The target was the Bet v I/Major latex protein domain-containing protein from Flavobacterium.

Target sequence: MGTEKQSVASQGIVNCNSSIIWQKLIEFGGTEKFVPELIERVVVEGTGIGSIRTIHIKGGGEIIEKLTSVNADKMEMKFIIISTPMPIQNYEGIFTVTHIDDTTCSVLFESIYNVLPEQKAEIYNVIKDFQTVFISNLDK

Starting binder, an antibody Fv with a heavy chain (HC) and a light chain (LC), each numbered sequentially from its first residue: VH: QVKLQQSGAEFVKAGASVKLSCKTSGYTLAIGAMHWVKQSPGQGLEWIGEISMRTGIINYNQKFKGKATLTVDKSSSTAYMHLNSLTSEDSAVYYCTSKGNMGASWGQGTTVTVSS VL: DIELTQSPLSLPVSLGDQASISCTSSQSVKNPFGLQMLHWYLQKPGQSPKLLIYTYNIRVSGVPDRFSGSGSGTDFTLKISRVEAADLGIYFCSQSVKKTVTFGGGTKLEIK

Here is the predicted structure of the unmutated complex.
Amino acid sequence: MGTEKQSVASQGIVNCNSSIIWQKLIEFGGTEKFVPELIERVVVEGTGIGSIRTIHIKGGGEIIEKLTSVNADKMEMKFIIISTPMPIQNYEGIFTVTHIDDTTCSVLFESIYNVLPEQKAEIYNVIKDFQTVFISNLDK
Amino acid sequence: QVKLQQSGAEFVKAGASVKLSCKTSGYTLAIGAMHWVKQSPGQGLEWIGEISMRTGIINYNQKFKGKATLTVDKSSSTAYMHLNSLTSEDSAVYYCTSKGNMGASWGQGTTVTVSS
Amino acid sequence: DIELTQSPLSLPVSLGDQASISCTSSQSVKNPFGLQMLHWYLQKPGQSPKLLIYTYNIRVSGVPDRFSGSGSGTDFTLKISRVEAADLGIYFCSQSVKKTVTFGGGTKLEIK
């Protein structure tokens, strides 16, 4: 049974200075504020590239992620999922922050992963909804 | 693939305590939470609780609060379950199990026999 | 806690028969991601349980395609299209949508 590669992207305007949003993303924490309906708590181990976040899900279970790339000039960071209850493999997440003005920035959240063909549509919607909520709460 | 190796059988007197272990090997970074499950003779499966192998955060089945204590030694990738104040009702096979990426690993089980 | 009720408790079959096992939950097993966290295990005599189907309809790698899971809401079914001797044992459903994981009472698949 073979998995297929799927890509999902969401973009949004955030009413906050790009430097502040960028710092939140590379600190790798605070996710319970960004997706409060799903995430109970996040625990971050380490700082910078190689840091691990353990995201405790409301209702039980956890997602473990590793920060793999930080490009401050582009305000682009990448992370991978090490462990997840979702039926996906080889997940990479990519955030790109783009300056607009002193109080506003744009955030692009891209997800690339492998999924079984019969699960593609359902997982697409799950990932898309997560990305949208995450971006909408980044200024919180 | 994660492999789970449990400690050997325990024969103990009522009122005593026992500490069971579950050692992980293989792709341990992806192991996530470790779950413990009780199977009494001729009975179904009961979930005791889970412990995050990375953070140590625990969720217990309310029925087993006070009976079971879950711990983890992250450096040796070993989870432990301490059962206190044993009675004959605690005689069972105890499993550890982990849900990694899209699969599950189960330990071989540890039989605990409690004598009066 | 979410209760899982399995039926039948015992399912005698002849080899080659189709088998169908039901699991009904007392409430929804959808997690916050919208995934139905209902799983199926087989425990053969003297062995640990082994996961067959997770997230209600996804076969674990290596599980034959004669096993299929289906269902929605609170009603879930495991089907075996042609029972083989290796399929005999006790089947459990399980849910992991809440902090407390629960199991069904089991269905023994055995020879008539």
């Amino acid at each position: 049974m073979g998995t297929e590669k799927q890509s999902v992207a969401s973009q949004g305007i955030v009413n906050c200075n790009s430097s502040i949003i960028w710092q939140k993303l590379i600190e790798f924490g605070g996710t319970e504020k960004f997706v409060p309906e799903l995430i109970e708590r996040v625990v971050v181990e380490g700082t910078g590239i190689g840091s691990i976040r353990t995201i405790h899900i409301k209702g039980g279970g956890e997602i473990i992620e590793k920060l793999t790339s930080v490009n401050a000039d582009k305000m682009e960071m990448k992370f991978i999922i090490i462990s997840t209850p979702m039926p996906i493999q080889n997940y990479e997440g990519i955030f790109t922050v783009t300056h607009i003005d002193d109080t506003t920035c744009s955030v692009l959240f891209e997800s690339i992963y492998n999924v079984l063909p019969e699960q593609k549509a359902e997982i697409y919607n799950v990932i898309k909804d997560f990305q949208t909520v995450f971006i909408s709460n980044l200024d919180k | 693939q994660v492999k789970l190796q449990q400690s050997g059988a325990e024969f103990v007197k009522a009122g005593a305590s026992v500490k069971l272990s579950c050692k992980t090997s293989g792709y341990t970074l992806a192991i996530g939470a470790m779950h413990w499950v009780k199977q009494s003779p001729g009975q179904g499966l009961e979930w005791i609780g889970e412990i995050s192998m990375r953070t140590g955060i625990i969720n217990y089945n309310q029925k087993f609060k006070g009976k079971a204590t879950l711990t983890v030694d992250k450096s040796s990738s070993t989870a432990y379950m301490h059962l206190n104040s044993l009675t004959s009702e605690d005689s069972a096979v105890y499993y550890c199990t982990s849900k990694g990426n899209m699969g599950a690993s189960w330990g071989q089980g540890t039989t605990v026999t409690v004598s009066s | 806690d979410i209760e899982l009720t399995q039926s039948p408790l015992s399912l005698p079959v002849s080899l080659g028969d189709q088998a169908s096992i039901s699991c009904t939950s007392s409430q929804s097993v959808k997690n916050p991601f919208g995934l139905q966290m209902l799983h199926w295990y087989l425990q053969k005599p003297g062995q640990s349980p082994k996961l067959l189907i997770y997230t209600y309809n996804i076969r674990v790698s290596g599980v034959p395609d004669r096993f299929s899971g289906s269902g929605s809401g609170t009603d879930f079914t495991l089907k075996i299209s042609r029972v083989e001797a290796a399929d005999l044992g006790i089947y459990f459903c399980s849910q992991s949508v809440k902090k407390t994981v629960t199991f069904g009472g089991g269905t023994k698949l055995e020879i008539k």

All structures and binding outcomes reported here were computed, not measured.

The first step applied the edit LC Leu35 to Phe to the starting binder, which served as the first parent sequence. Leu35, in CDR-L1, lay against target Met86 and Glu122. Modeling suggested that, upon LC Leu35 to Phe, the binder lost affinity for the target, and the parent sequence was kept. The modelled Phe35 still touched Met86 and Glu122 and also reached target Pro87 and Ile123. The added contact did not bring a predicted gain; the larger aromatic ring may simply have been too bulky for this site.

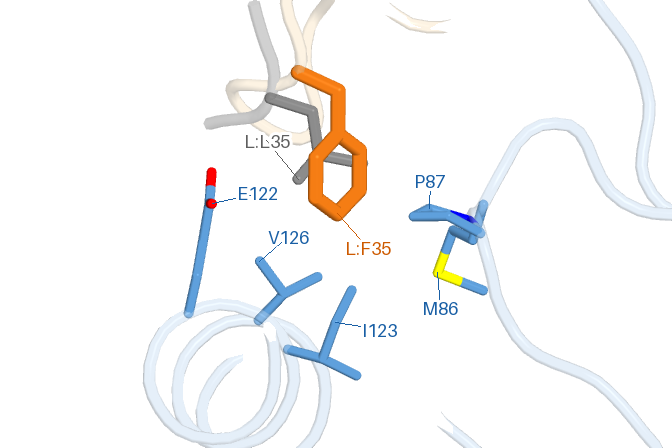
Close-up of LC Leu35 to Phe, with the old side chain in gray, the new one in orange and target residues Met86, Pro87, Glu122, Ile123 and Val126 in blue. These views use one predicted model apiece and draw its polar contacts as dashes; the text goes by what most predictions agree on, which may be fewer bonds.

The next step tested HC Ile57 to Tyr. Ile57, in CDR-H2, packed against target Arg41 and His56. On the computed record, the substitution set HC Ile57 to Tyr matched the parent sequence, which was left unchanged. Tyr57 covered the same two residues, while the neighboring HC Arg54 lost its packing against target Ile52. Both side chains offer a broad nonpolar surface, which may be why the exchange made little difference.

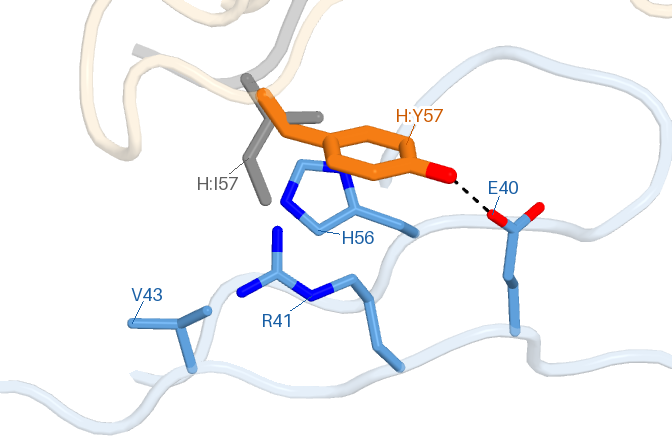
Close-up of HC Ile57 to Tyr, with target residues Glu40, Arg41, Val43 and His56.

The following step replaced HC Arg54 with Ile. In the parent sequence, Arg54 in CDR-H2 formed a salt bridge with target Glu45 and packed against target Ile52 and Ile64. The HC Arg54 to Ile change was predicted to hurt binding and was not carried forward. Ile54 made only marginal contact with Glu45, Thr54 and Ile64 of the target. New packing appeared elsewhere, from HC Leu29 to target Ile82, LC Phe33 to target Phe130 and LC Leu35 to target Val126, but did not make up the difference. The likely reason is the loss of the positive charge facing Glu45.

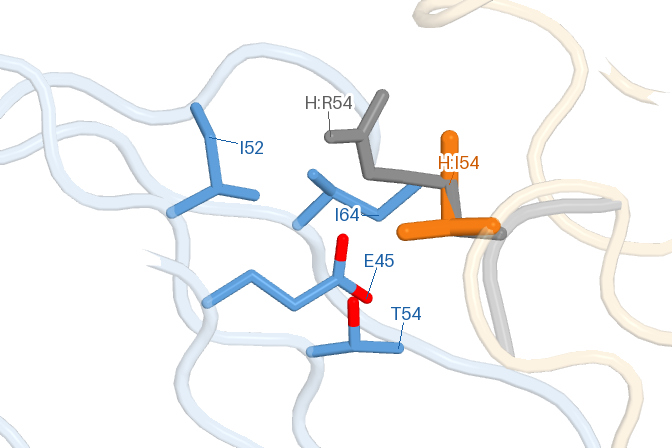
Close-up of HC Arg54 to Ile, with target residues Glu45, Ile52, Thr54 and Ile64.

The edit HC Leu29 to Lys came next. Leu29, in CDR-H1, had light contact with target Ile64 and Ile82. Modeling suggested that, upon HC Leu29 to Lys, the binder lost affinity for the target, so Leu29 stayed. Lys29 retained only a slight contact with Ile82. A charged side chain is probably a poor match for these nonpolar isoleucines.

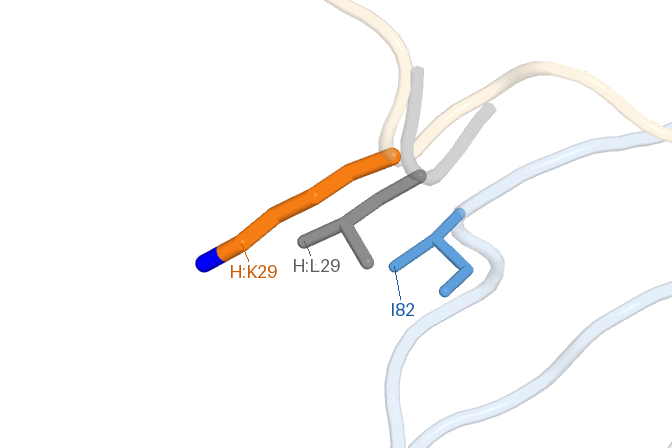
Close-up of HC Leu29 to Lys, with target residue Ile82.

The next step changed LC Ile58 to Arg. Ile58, in CDR-L2, packed against target Pro87, Leu116 and Gln119. In the computed ranking, the substitution set LC Ile58 to Arg underperformed the parent sequence by a wide margin and was dropped. The model gave no reliable placement for the variant, so its contacts could not be read. Putting a long, charged side chain where a nonpolar one had met Pro87 and Leu116 is the plausible cause.

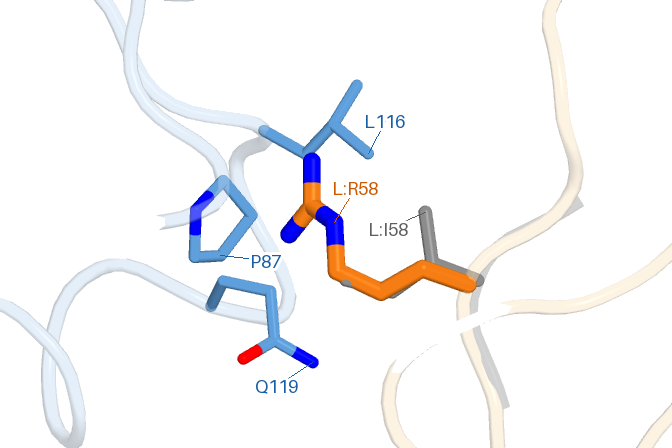
Close-up of LC Ile58 to Arg, the variant laid onto the earlier design's pose, with target residues Pro87, Leu116 and Gln119.

Two edits were then combined, HC Arg54 to Val and LC Asn57 to Tyr. Arg54 held the salt bridge with target Glu45 and packed against Ile52 and Ile64; Asn57, in CDR-L2, hydrogen-bonded to target Gln119. The combined HC Arg54 to Val and LC Asn57 to Tyr change was predicted to be neutral for binding, and the parent sequence stood. Val54 only grazed Glu45, Thr54 and Ile64, whereas Tyr57 kept the hydrogen bond to Gln119 and packed against it. HC Leu29 also gained packing on target Ile82, and LC Tyr54 a hydrogen bond to the backbone of target Pro85. Gains on the light chain may have offset the lost charge at HC 54, but the two edits were not separated.

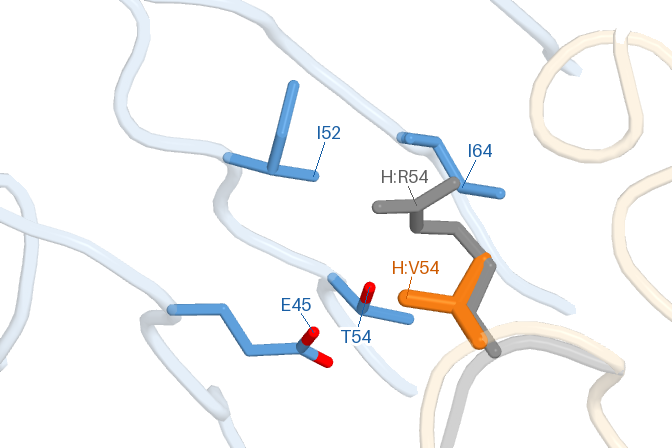
Close-up of HC Arg54 to Val, with target residues Glu45, Ile52, Thr54 and Ile64.

The next pair was HC Ala30 to Val with LC Val97 to Ile. Ala30, in CDR-H1, made a hydrogen bond to target Ser83 through its own backbone, and Val97, in CDR-L3, had slight contact with target Gly59. Modeling suggested that, upon this pair of edits, the binder lost much of its affinity for the target, and neither edit was retained. No dependable pose was obtained, so the contacts do not show which edit was responsible. Extra bulk at HC 30, close to Ser83, is one possible cause.

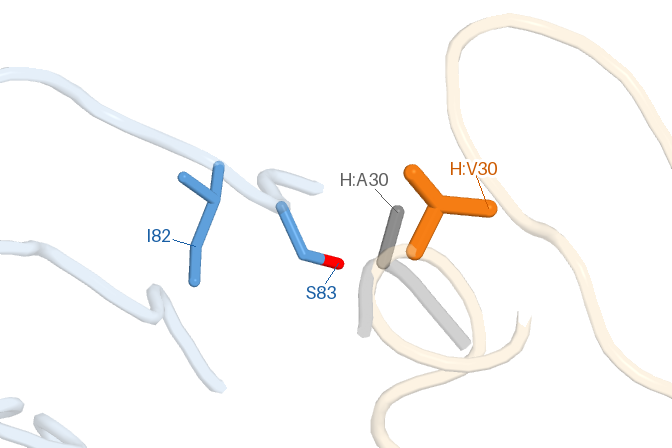
Close-up of HC Ala30 to Val, with target residues Ile82 and Ser83.

HC Ala30 to Val was tested again, this time with HC Arg54 to Lys. The parent residues were those already described: Ala30 with its backbone hydrogen bond to target Ser83, and Arg54 with its salt bridge to target Glu45. The substitution set HC Ala30 to Val plus HC Arg54 to Lys was predicted to fall far below the parent sequence, which remained in place. Again the modelled pose was too uncertain to interpret. Lys54 preserves the positive charge, so loss of charge is an unlikely explanation; the larger Val30 is a candidate, though not an isolated one.

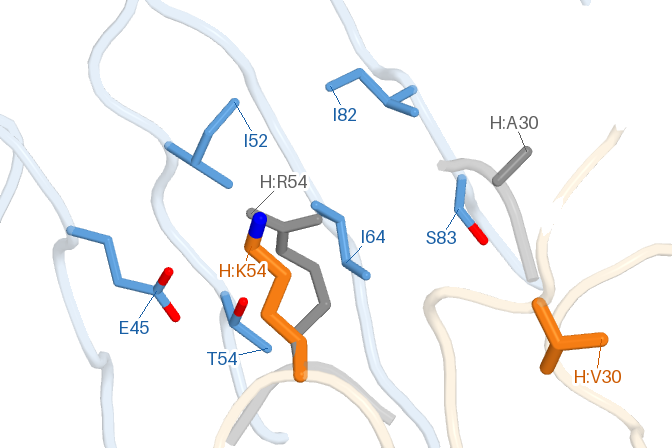
Close-up of HC Arg54 to Lys and HC Ala30 to Val, with target residues Glu45, Ile52, Thr54, Ile64, Ile82 and Ser83.

The next step truncated HC Lys99 to Ala. Lys99, in CDR-H3, had only marginal contact with target Ser83. The HC Lys99 to Ala change was predicted to hurt binding severely, and Lys99 was kept. Ala99 made no stable contact with the target. So small a contact does not account for so large a predicted loss, and the cause remains open.

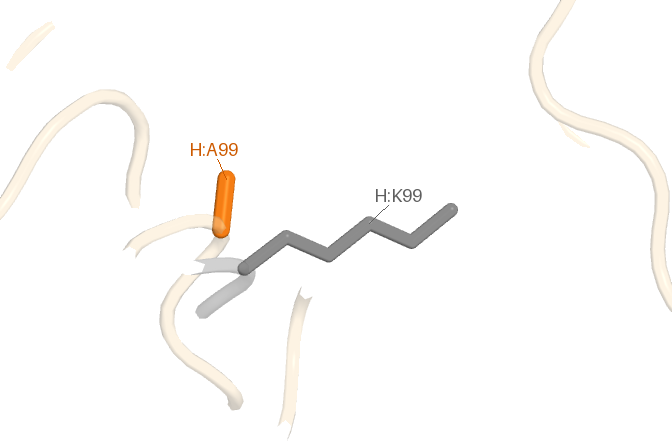
Close-up of HC Lys99 to Ala, where no target residue is close enough to be drawn.

HC Ile57 to Tyr then returned, paired with LC Pro32 to Leu. Ile57 packed against target Arg41 and His56, and Pro32, in CDR-L1, against target Leu38. Modeling suggested that, upon these two edits, the binder gained affinity for the target, and both entered the parent sequence. Tyr57 kept its packing and added hydrogen bonds to target Glu40 and Arg41, while Leu32 touched target Lys58 as well as Leu38. HC Leu29 gained packing on target Ile82, and LC Phe33 lost its contact with target Ile63. Because Tyr57 alone had been neutral, Leu32 or the combination may matter more, but Leu32 was not tested by itself.

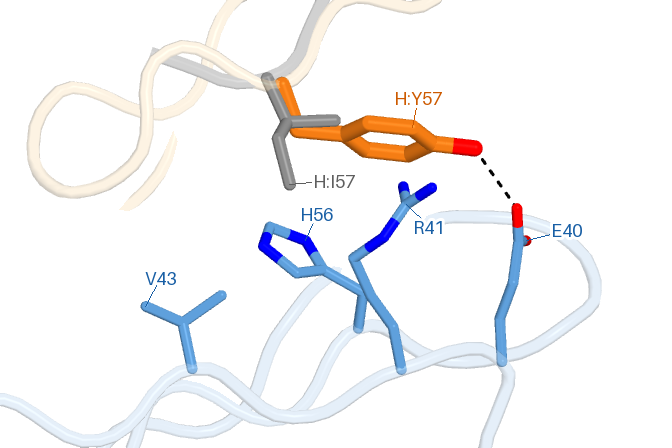
Close-up of HC Ile57 to Tyr, with target residues Glu40, Arg41, Val43 and His56.

The next step changed LC Ser96 to Leu in this updated parent. Ser96, in CDR-L3, had no lasting contact with the target. By prediction, the substitution set LC Ser96 to Leu outperformed the parent sequence and was carried forward. Leu96 did not touch the target steadily either. Nearby, LC Leu32 gained packing on target Gly59, and LC Lys98 formed a backbone-to-backbone hydrogen bond with the same glycine. The benefit may therefore be indirect, through the neighboring loops, although the contacts do not prove it.

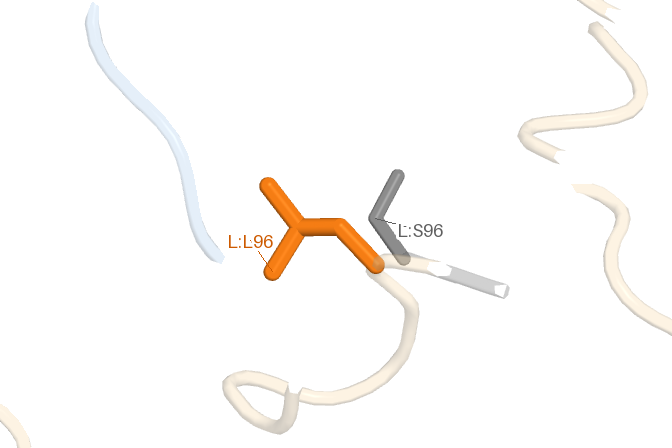
Close-up of LC Ser96 to Leu, where no target residue is close enough to be drawn.

HC Ala30 to Ser followed. In this comparison, Ala30 had only light contact with target Ile82 and Ser83. The HC Ala30 to Ser change was predicted to be neutral for binding, and Ala30 stayed. Ser30 showed the same light contacts. Serine is only slightly larger than alanine, which may be why it was tolerated.

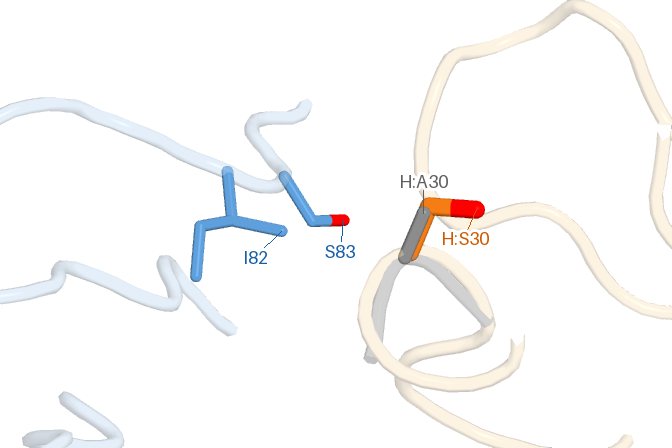
Close-up of HC Ala30 to Ser, with target residues Ile82 and Ser83.

The next step joined HC Thr55 to Asn with HC Asn101 to Gln. Thr55, in CDR-H2, packed against target Val43, Thr54 and His56 and hydrogen-bonded to His56; Asn101, in CDR-H3, lightly touched target Ile82. Modeling suggested that, upon this pair of edits, the binder lost a great deal of affinity for the target, and both were discarded. Asn55 kept the hydrogen bond to His56 but packed only on Val43. Gln101 packed against target Thr84, and LC Asn57 hydrogen-bonded to target Gln119. The reduced packing at HC 55 may have contributed, but the share of each edit is unknown.

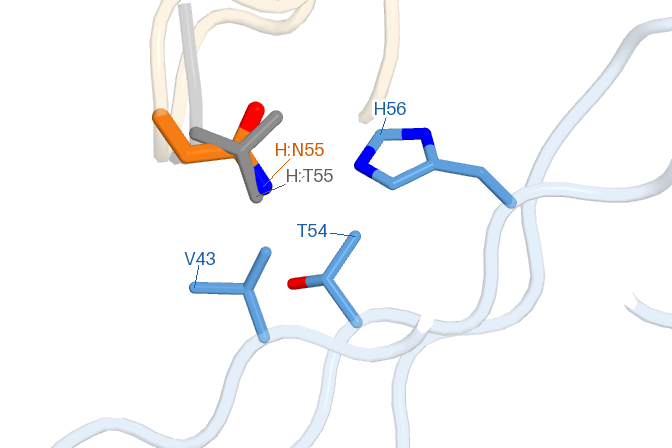
Close-up of HC Thr55 to Asn, with target residues Val43, Thr54 and His56.

HC Thr55 was then changed alone, to Ile. The parent Thr55 had the same packing and the same hydrogen bond to target His56 as before. The substitution set HC Thr55 to Ile was predicted to underperform the parent sequence by a large margin, and Thr55 was retained. No trustworthy pose emerged for the variant. An isoleucine side chain cannot form the hydrogen bond that threonine made to His56, which is a likely part of the loss.

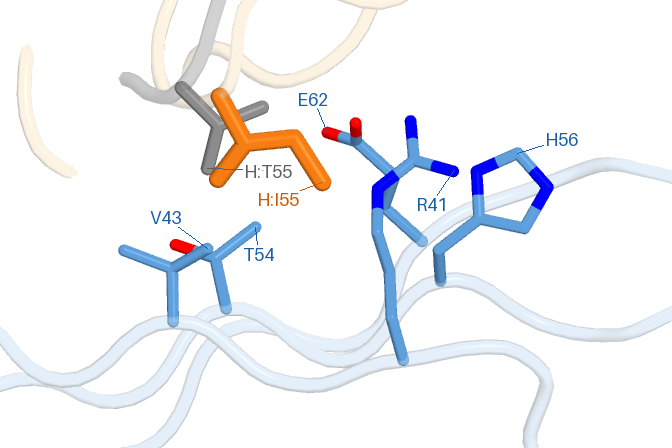
Close-up of HC Thr55 to Ile, with target residues Arg41, Val43, Thr54, His56 and Glu62.

The next step placed Gln at HC Gly100. Gly100, in CDR-H3, had slight contact with target Ser83. The HC Gly100 to Gln change was predicted to help binding and joined the parent sequence. The Gln100 side chain hydrogen-bonded to the backbone of target Glu62 and to Ser83, and packed against Thr84. HC Asn101 also gained a backbone-to-backbone hydrogen bond with Thr84. The likely reason is that a polar side chain now met a polar part of the target where glycine had none to offer.

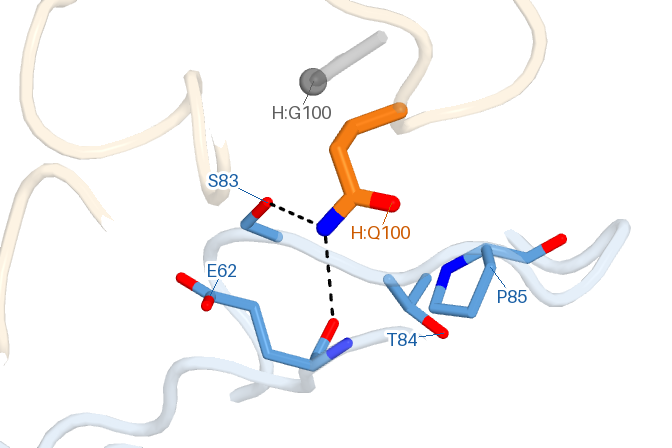
Close-up of HC Gly100 to Gln, with target residues Glu62, Ser83, Thr84 and Pro85.

HC Ala30 to Ser was then combined with HC Tyr57 to Ile, which restored the original residue at 57. Ala30 made its backbone hydrogen bond to target Ser83, and Tyr57 packed against target Arg41 and His56. Modeling suggested that, upon these two edits, the binder retained its affinity for the target, and the parent sequence was unchanged. Ser30 kept the backbone hydrogen bond, and Ile57 packed on the same two residues. The preserved contacts are consistent with the neutral prediction.

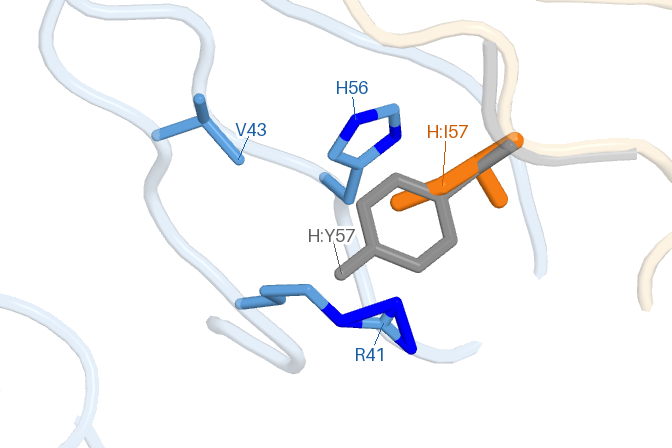
Close-up of HC Tyr57 to Ile, with target residues Arg41, Val43 and His56.

The next step changed LC Tyr54 to Phe. Tyr54, a framework residue beside CDR-L2, packed against target Pro87. In the computed comparison, the substitution set LC Tyr54 to Phe matched the parent sequence and was not adopted. Phe54 kept the packing on Pro87, and LC Leu35 gained contact with target Ile123. The aromatic ring probably matters more here than the hydroxyl group.

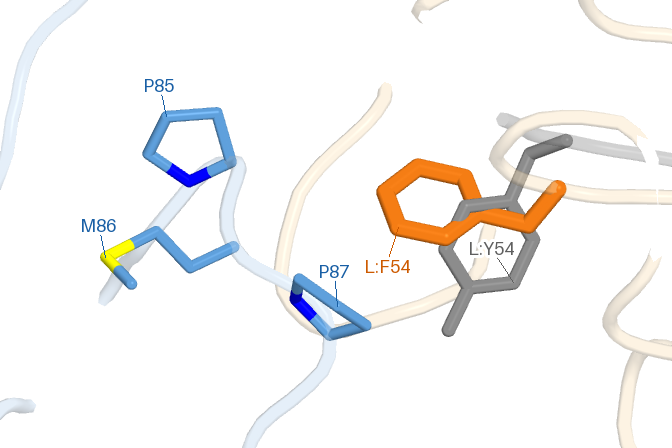
Close-up of LC Tyr54 to Phe, with target residues Pro85, Met86 and Pro87.

The best design overall therefore carried HC Ile57 to Tyr, HC Gly100 to Gln, LC Pro32 to Leu and LC Ser96 to Leu, and was predicted to bind far better than the starting binder.

Final binder sequence: VH: QVKLQQSGAEFVKAGASVKLSCKTSGYTLAIGAMHWVKQSPGQGLEWIGEISMRTGYINYNQKFKGKATLTVDKSSSTAYMHLNSLTSEDSAVYYCTSKQNMGASWGQGTTVTVSS VL: DIELTQSPLSLPVSLGDQASISCTSSQSVKNLFGLQMLHWYLQKPGQSPKLLIYTYNIRVSGVPDRFSGSGSGTDFTLKISRVEAADLGIYFCSQLVKKTVTFGGGTKLEIK

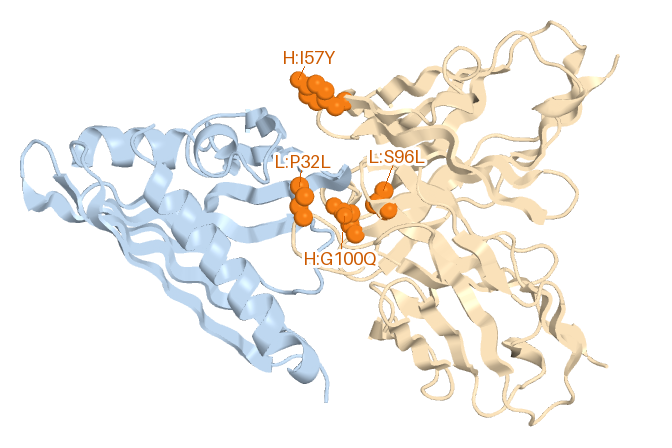
The whole final complex, with the target in pale blue, the binder in pale orange and the side chains that differ from the start as orange spheres.

Taken together, the predictions favor a binder that matches charge, polarity and nonpolar surface to distinct parts of this target. On the heavy chain, position 54 favors arginine facing target Glu45; isoleucine was worse, and valine was neutral only alongside an edit at LC 57. Position 55 favors threonine, which both packs and hydrogen-bonds near His56. Position 57 accepts tyrosine or isoleucine against Arg41 and His56. Position 100 favors glutamine, which reaches Glu62, Ser83 and Thr84. Position 29 favors a nonpolar residue near Ile82, and position 30 a small one; both sets containing valine there did far worse, though neither isolated it. Lys99 is best kept, even though its contacts do not explain why.

On the light chain, position 58 favors a nonpolar side chain against Pro87 and Leu116, position 35 favors leucine over phenylalanine, and position 54 accepts either tyrosine or phenylalanine against Pro87. Leucine at 32 is supported only together with HC Tyr57, and leucine at 96 is supported without a clear contact-based reason. The main things to avoid are charge against the nonpolar patches, loss of the hydrogen bond or packing at HC 55, and the assumption that a larger side chain with more contacts will improve the predicted binding.